# Designing a Minibinder Against a Type I Restriction-Modification DNA Specificity Domain

The target is a type I restriction modification DNA specificity domain-containing protein from the Terrabacteria group.

Target sequence: MNAIKLIQYVFGYAIASVGTLFEIKNGLNKGKEAFGKGTPIINFTDVYNHRYLNHNFIKGLVDVTDDEIKRYSAKKGDVFFTRTSETKEDIGMSSTLIEDIPDCVFSGFVLRARPITDYLLPKFCSYYFSTTAVRNVIIRYASVTTRATTTGPKLSKIMVPILPIEEQERIVSILDRFDKLCNDLSTGLPAEIEARQKQYEYYRDKLLTFKEKQ

Starting binder sequence: MKKIKFSISGKTSINKEKSEKFVKLVIRLIKKIKNEDPKEKKILKELVLQKLYFILSNLDDSPVKWEPDPKTRFFISRKDIKKLVKLVKKL

Modelled complex:
Amino acid sequence: MNAIKLIQYVFGYAIASVGTLFEIKNGLNKGKEAFGKGTPIINFTDVYNHRYLNHNFIKGLVDVTDDEIKRYSAKKGDVFFTRTSETKEDIGMSSTLIEDIPDCVFSGFVLRARPITDYLLPKFCSYYFSTTAVRNVIIRYASVTTRATTTGPKLSKIMVPILPIEEQERIVSILDRFDKLCNDLSTGLPAEIEARQKQYEYYRDKLLTFKEKQ
Amino acid sequence: MKKIKFSISGKTSINKEKSEKFVKLVIRLIKKIKNEDPKEKKILKELVLQKLYFILSNLDDSPVKWEPDPKTRFFISRKDIKKLVKLVKKL
């Protein structure tokens, strides 16, 4: 039994901050002349609109140096957060890169949380950070002036349960089925779409609520 | 690791047995963490300390509990938890 599994056996599950489990970095800033050519770039709208990212969703291109590709890389398992929004309720939307994309970089309008360990499945992170409880924490810590903003230090305070991988896989499998049902009904009746979305949100929040073992 | 003597709370035979098992499991965990690479060792150390501090806080009659269960009680002495914390900090 490895160390993390023994911790989970002794204590039920482990909990750690985003600051402990991830390295957070600001993205690349470039002028408009650099865009439209070069390497793939993860933009604000990619992260805002998608719970996960793959090569099909990332259409933006940016002209960058080899040094910038190295410094601002995006890799499978990286979690991205939006750092600004017009409303407080939309701050810190998250999306996880689920596949490697050669030379991919990320925009200064998002924050990259790179996992230090393999304790967390990428899709588990995407579902967990979308829960009402975590959304409320992100929103509470956000600064509001002309727009809402968040920072790496604020996101670092989010607590994440480290469930056994098998339980993470089970939860992801269940939530993937609900998400698919919601998407399959996108052309159906509005009331049915709303009902399935509420059902998804209920089970997401229920499955991802954790209590300390005493 | 040097041998550190532990005194187990003797409230009941069930409580004493659970306390002894817990201490043995944490000692085994410390030994496994000691053999990990430096980056992972740091993370695992922090995870164990967080859990031990949570237990210690509940033994201190803290007014705030992070997932309260009023029927749950820890069956280990404050002294033994502090000894375990000390061992983990040496990692």

The structures here are models, and every effect on binding is a prediction drawn from them, not a measurement.

## 1. K51R

The first design makes one substitution, K51R, in the binder's helix 2, and it is predicted to stabilize the complex. Lys51 packs against the target's Phe11 and Ala14, hydrogen-bonds to the backbone of Tyr13 and forms a salt bridge with Glu212. Arg51 keeps Phe11 and the salt bridge, gives up the Tyr13 hydrogen bond, and reaches Ile15 in place of Ala14. Arginine is larger than lysine and equally positive, so it can plausibly cover more of the surface while still pairing with Glu212. K51R is carried forward as the new baseline.

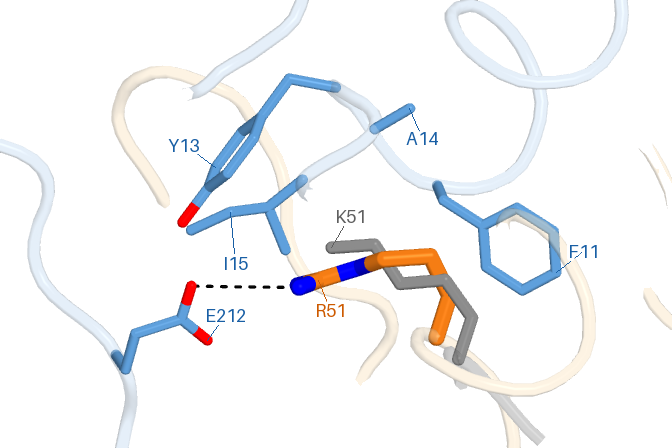
K51R in close-up, with the old lysine in gray, the new arginine in orange, and target residues Phe11, Tyr13, Ala14, Ile15 and Glu212 in blue. Throughout, dashed lines are the polar contacts of just the one model drawn; the text counts only contacts that most of the models share.

## 2. L44V/L47Y/D69Y

This design combines two helix 2 substitutions, L44V and L47Y, with D69Y in a loop. Together they are predicted to destabilize the complex. Leu44 packs on the target's Ala3 and Ile7; Val44 keeps both and adds Ile4. Leu47 sits against Ile7, Ala14 and Ile162, whereas Tyr47 swaps Ile162 for Ile15. Residue 69 has no steady target contact either way. The binder also shifts: Phe22 loses Val10, Leu25 exchanges Tyr9 for Leu6, and Leu29 loses Leu6, while Lys21 gains Val10 and Phe11. The bulkier, more polar tyrosine may contribute to the shift, but the trio can't be separated. The baseline stays as it was.

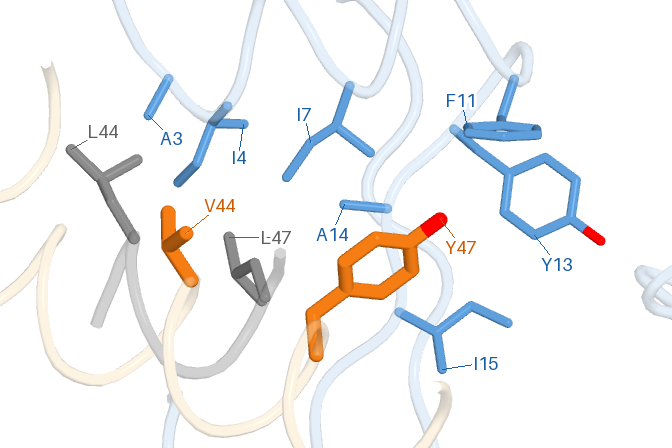
L44V and L47Y in close-up, with target residues Ala3, Ile4, Ile7, Phe11, Tyr13, Ala14 and Ile15.

## 3. P68G

P68G replaces a loop proline of the binder with glycine, and little change in the complex's stability is predicted. Neither Pro68 nor Gly68 holds a steady contact with the target. The one difference is distant: the binder's Glu40 now packs on the target's Tyr119. A position this detached from the interface would be expected to matter little. The substitution is not carried forward.

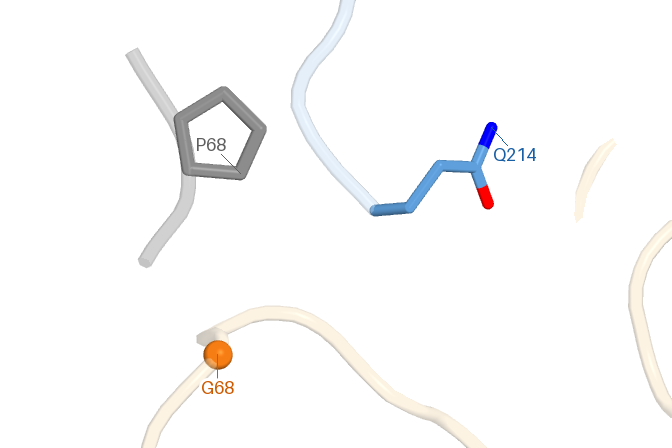
P68G in close-up, with the old binder laid onto the new pose and target residue Gln214 drawn.

## 4. R51F

Here position 51 in helix 2 changes again, from arginine to phenylalanine. R51F is predicted to destabilize the complex strongly. In the baseline, Arg51 packs on the target's Phe11 and Ile15 and forms a salt bridge with Glu212. The model does not place Phe51 reliably, so its new contacts can't be read. Phenylalanine carries no charge, however, and cannot replace the salt bridge, which may be part of the cost. Arg51 stays in the baseline.

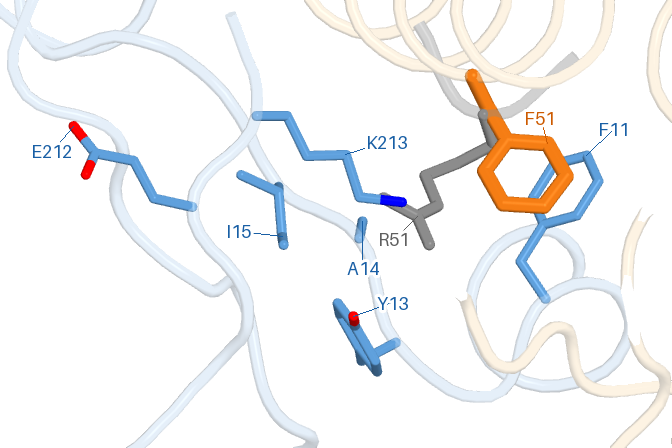
R51F in close-up, with target residues Phe11, Tyr13, Ala14, Ile15, Glu212 and Lys213.

## 5. L44F/R51K/N58F

Two helix 2 substitutions, L44F and R51K, join N58F in a loop, and a large destabilization of the complex is predicted. Phe44 keeps Leu44's contact with the target's Ala3 but loses Ile7. Lys51 holds on to Phe11 but drops Ile15 and the salt bridge with Glu212. Asn58 hydrogen-bonds to the backbone of Lys213 and to Gln214, which it also packs against; Phe58 has no steady contact.

The binder moves as well. Phe22 exchanges Val10 for Ile7, Leu25 gives up Tyr9 and Val10 for Leu6, and Lys18 picks up Val10. Phenylalanine's side chain cannot form hydrogen bonds like asparagine's, a likely part of the loss, though no single substitution can be blamed. The baseline is unchanged.

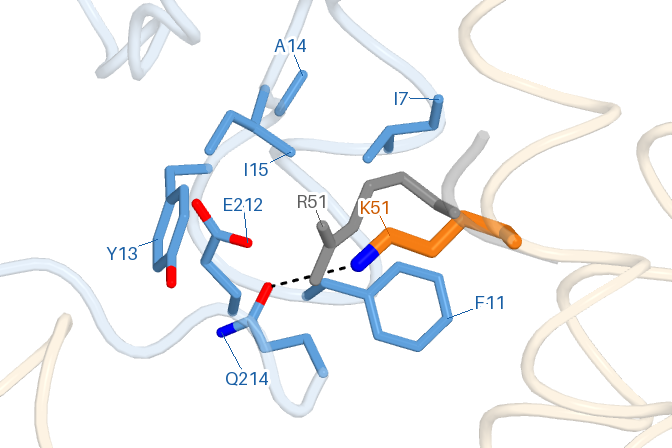
R51K in close-up, with target residues Ile7, Phe11, Tyr13, Ala14, Ile15, Glu212 and Gln214.

## 6. F22M/L47H/F54S

This design pairs F22M in helix 1 with L47H and F54S in helix 2. As a set, the three are predicted to destabilize the complex strongly. In the baseline, Phe22 packs on the target's Val10 and Phe11, Leu47 on Ile7, Ala14 and Ile162, and Phe54 on Glu212 and Lys213. None of the three replacements is placed with confidence, so the model doesn't show which contacts survive, and the contacts can't explain the result or divide it among the substitutions. The baseline carries on without them.

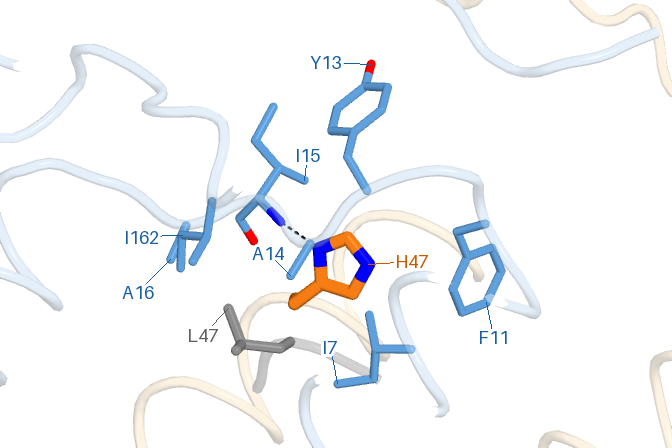
L47H in close-up, with target residues Ile7, Phe11, Tyr13, Ala14, Ile15, Ala16 and Ile162.

## 7. K32M/L47G/F54Y

K32M in helix 1 comes together with L47G and F54Y in helix 2, and the combination is predicted to stabilize the complex. Lys32 hydrogen-bonds to the backbone of the target's Met1 and packs on Met1, Asn2 and Ala3; Met32 keeps only Asn2 and Ala3. Leu47 packs on Ile7, Ala14 and Ile162, while Gly47 makes just slight contact with Ala14 and Ile15. Phe54 lies against Glu212 and Lys213, and Tyr54 against Lys211 instead.

The changed positions thus lose contacts overall, which does not explain the gain. Elsewhere, Lys42 gains Thr20, and Ile43 gains Leu21 and Tyr119 while losing Thr117; Leu25 loses Tyr9. The extra packing by hydrophobic Ile43 may help. All three substitutions are carried forward together in the new baseline.

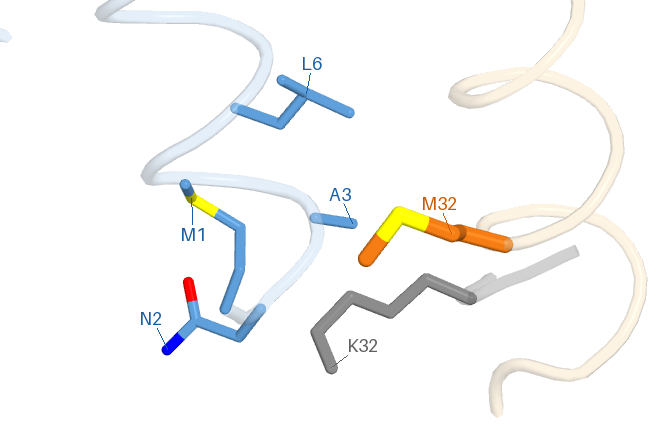
K32M in close-up, with target residues Met1, Asn2, Ala3 and Leu6.

## 8. R28H/R51H/L52I

R28H lies in helix 1, R51H and L52I in helix 2. The three together are predicted to destabilize the complex strongly. Arg28 packs on the target's Leu6, which His28 only grazes. Arg51 now packs on Phe11, Tyr13 and Ala14 and hydrogen-bonds to Tyr13 through both its backbone and its side chain; His51 keeps Phe11, Tyr13 and the backbone hydrogen bond. Leu52 packs on Phe11, but Ile52 has no steady contact.

Val48 and Ile55 also lose Phe11, and Glu40 loses its hydrogen bond to Tyr119, although the backbone of Gly47 gains one with the backbone of Ile15. Reduced hydrophobic cover over Phe11 may account for some of the drop, but the substitutions' shares are unknown. The baseline is kept.

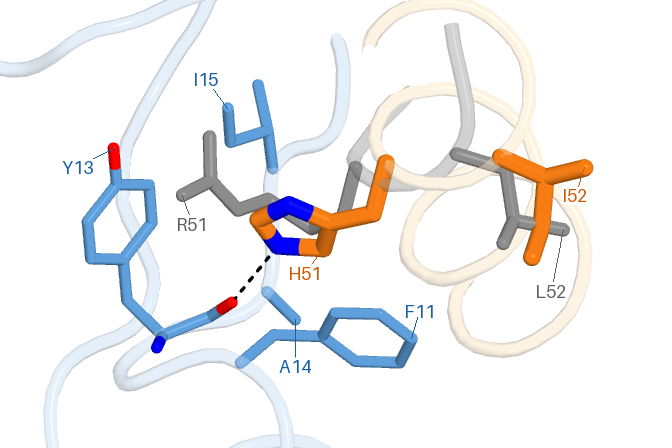
R51H and L52I in close-up, with target residues Phe11, Tyr13, Ala14 and Ile15.

## 9. P68G

P68G returns, now on the baseline that carries Met32, Gly47 and Tyr54. Again the complex is predicted to be about as stable as before. The loop's Pro68 makes only a faint contact with the target's Tyr9, and Gly68 makes none. Leu25 gains packing on Tyr9, while Trp66 loses Tyr13. With so little contact at stake, a small effect is unsurprising. Pro68 stays.

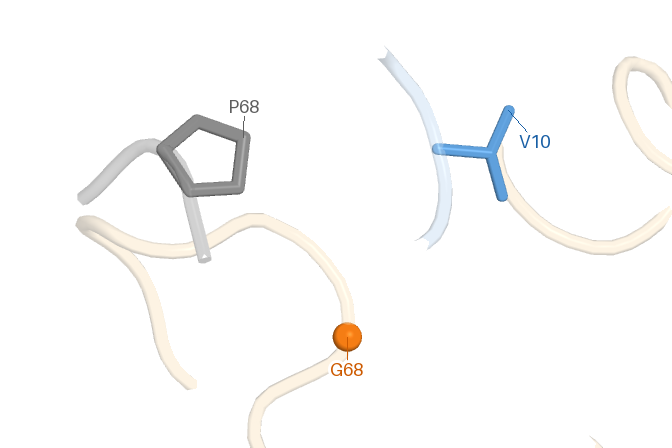
P68G in close-up, with the old binder laid onto the new pose and target residue Val10 drawn.

## 10. T72A

T72A shortens a polar loop side chain of the binder, with almost no predicted effect on the stability of the complex. Residue 72 has no steady target contact as threonine or as alanine, which fits the result. The only recorded difference is at the binder's Trp66, which no longer packs on the target's Tyr13. Thr72 is retained.

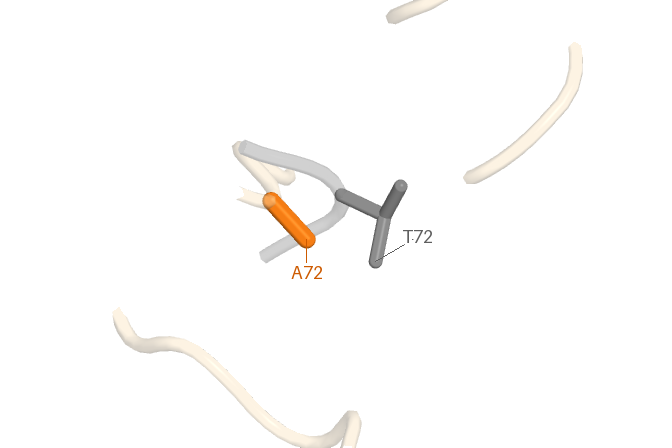
T72A in close-up, where no target residue is close enough to be drawn.

## 11. G47W

In helix 2, G47W exchanges the smallest side chain for the largest, and is predicted to destabilize the complex strongly. Gly47 only lightly touches the target's Ala14 and Ile15. Trp47 has no reliably modelled position, so its contacts are unknown. A likely reason is size: tryptophan may be too bulky for the space between helix 2 and the target. Gly47 remains in the baseline.

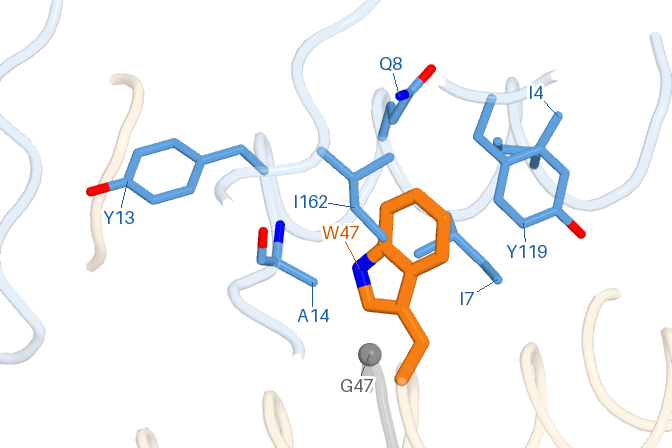
G47W in close-up, with target residues Ile4, Ile7, Gln8, Tyr13, Ala14, Tyr119 and Ile162.

## 12. K39R

K39R swaps one positive side chain for another in helix 2, and the complex is predicted to be neither clearly stabilized nor destabilized. Lys39 forms a salt bridge with the target's Glu23 and packs on Ile116. Arg39 keeps Ile116, but the salt bridge is gone from the model. Elsewhere, Arg51 gains a hydrogen bond to the backbone of Lys211. The retained positive charge may still suit the neighborhood of Glu23, softening the loss. Lys39 is kept.

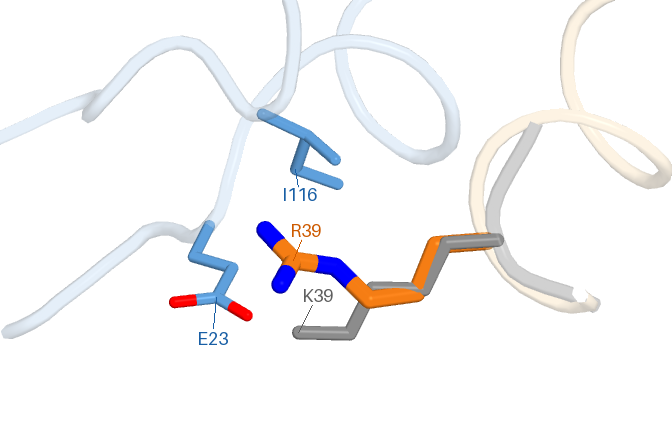
K39R in close-up, with target residues Glu23 and Ile116.

## 13. F22D

This design changes helix 1 alone: F22D, predicted to destabilize the complex. Phe22 packs on the target's Val10 and Phe11, and Asp22 has no steady contact. The binder's Phe74 moves onto the same two residues, and Leu25 gains Tyr9, but this does not make up for the change. A charged aspartate is a poor match for a hydrophobic patch, which probably explains the loss. Phe22 stays in place.

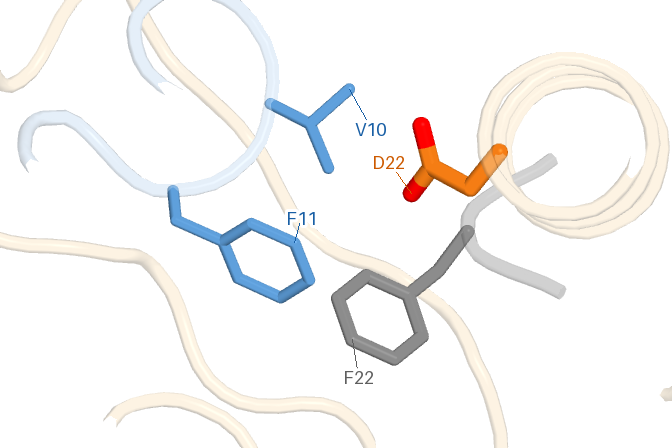
F22D in close-up, with target residues Val10 and Phe11.

## 14. W66S

W66S removes a large aromatic side chain from a binder loop, yet the predicted stability of the complex hardly changes. Trp66 packs on the target's Tyr13, Leu163, Glu167, Ile171 and Phe210; Ser66 touches none of them steadily. Arg51 also loses its hydrogen bond to the side chain of Tyr13. On contacts alone a clear loss would be expected, so they do not explain this result. The baseline keeps Trp66.

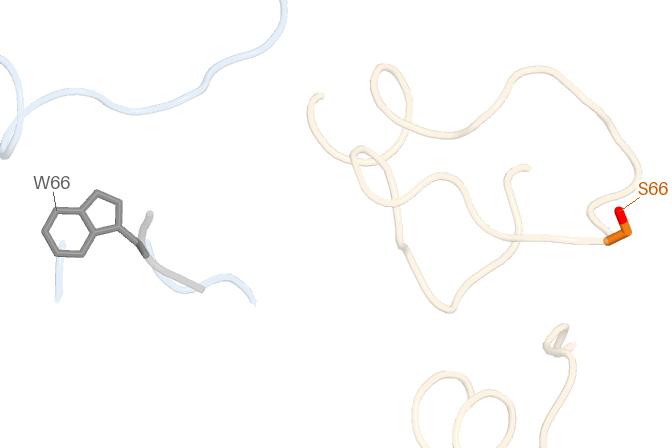
W66S in close-up, with the old binder laid onto the new pose and no target residue close enough to be drawn.

## 15. Y54H

With Y54H, near the end of helix 2, the complex is predicted to hold about the same stability. Tyr54 packs on the target's Lys211, whereas His54 makes slight contact with Tyr13, Ile15 and Glu212. Leu25 gains packing on Tyr9. Both side chains are aromatic and can take part in polar contacts, which may be why the exchange is tolerated. Tyr54 is retained.

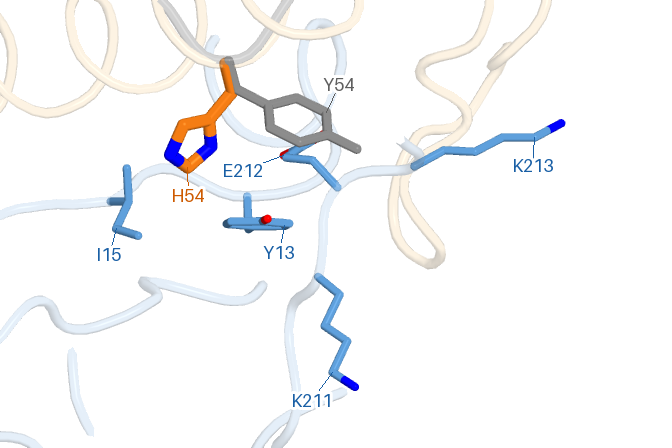
Y54H in close-up, with target residues Tyr13, Ile15, Lys211, Glu212 and Lys213.

## 16. L29Y/K42H/E46S

L29Y in helix 1 is joined by K42H and E46S in helix 2, and the set is predicted to destabilize the complex strongly. Tyr29 keeps Leu29's packing on the target's Leu6 and Ile7 and adds Ala3. His42 only grazes Thr20, which Lys42 packs against. Glu46 packs on Ala16, Ser17 and Thr20 and hydrogen-bonds to the Ser17 backbone and to the side chains of Ser17 and Thr20; Ser46 has just faint contact with Ile15, Ala16 and Thr20.

Leu25 gains Tyr9 and Val26 gains Phe11, but Ile43 loses Leu21 and Leu44 loses Ile7. Serine is shorter than glutamate and uncharged, so the missing hydrogen bonds are a plausible cause, though not an isolated one. The baseline stands.

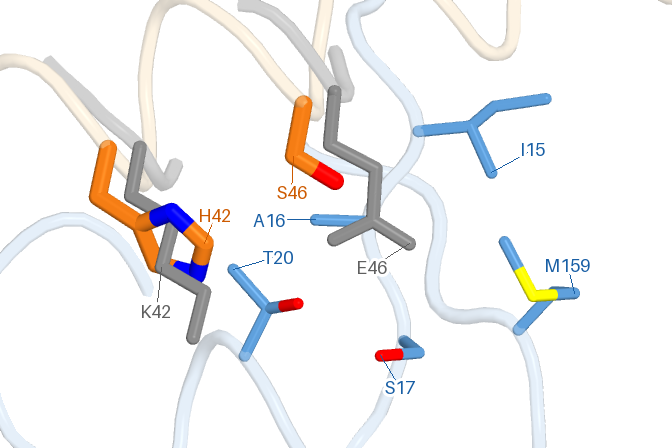
K42H and E46S in close-up, with target residues Ile15, Ala16, Ser17, Thr20 and Met159.

## The best design

The overall best is the design from trial 7, which differs from the start by K32M, L47G, K51R and F54Y. It is predicted to bind better than the starting design.

Best binder sequence: MKKIKFSISGKTSINKEKSEKFVKLVIRLIKMIKNEDPKEKKILKEGVLQRLYYILSNLDDSPVKWEPDPKTRFFISRKDIKKLVKLVKKL

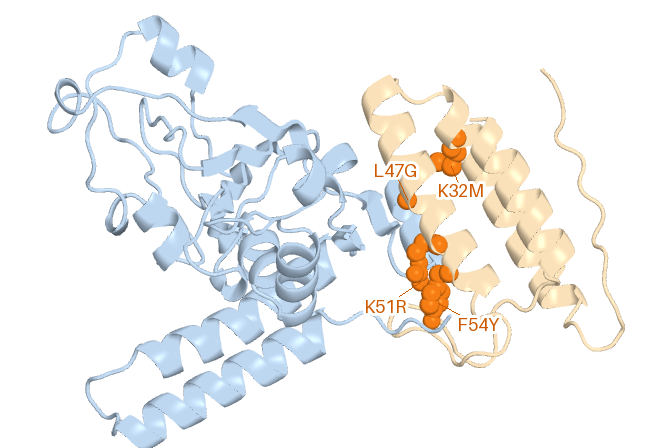
The whole final complex, with the target in pale blue, the binder in pale orange, and the side chains that differ from the start as orange spheres.

## What this target wants from a binder

The predictions favor a hydrophobic face against the target's Leu6, Ile7, Val10 and Phe11. In the best design, Phe22, Leu25, Leu29, Leu44, Val48, Leu52 and Ile55 supply it. Only position 22 was tested alone there, and it argues against a negative charge.

Position 51 favors arginine. It is predicted to do better than lysine, and far better than phenylalanine, in single substitutions; histidine appeared only in a losing combination. Position 47 should not hold tryptophan. Glycine is present in the best design, but it arrived with two other changes, so its own benefit is unproven.

Along the polar edge, Glu46 is worth keeping for its hydrogen bonds to Ser17 and Thr20, although the evidence comes from a triple substitution. Position 39 accepts lysine or arginine near Glu23, and position 54 accepts tyrosine or histidine. Met32 belongs to the best design without separate proof of its worth.

Loop positions 66, 68 and 72 appear tolerant, Trp66 despite its many contacts. The predictions favor spending effort on the two helices first, and avoiding changes that remove charge at 51, add charge at 22 or force bulk into 47.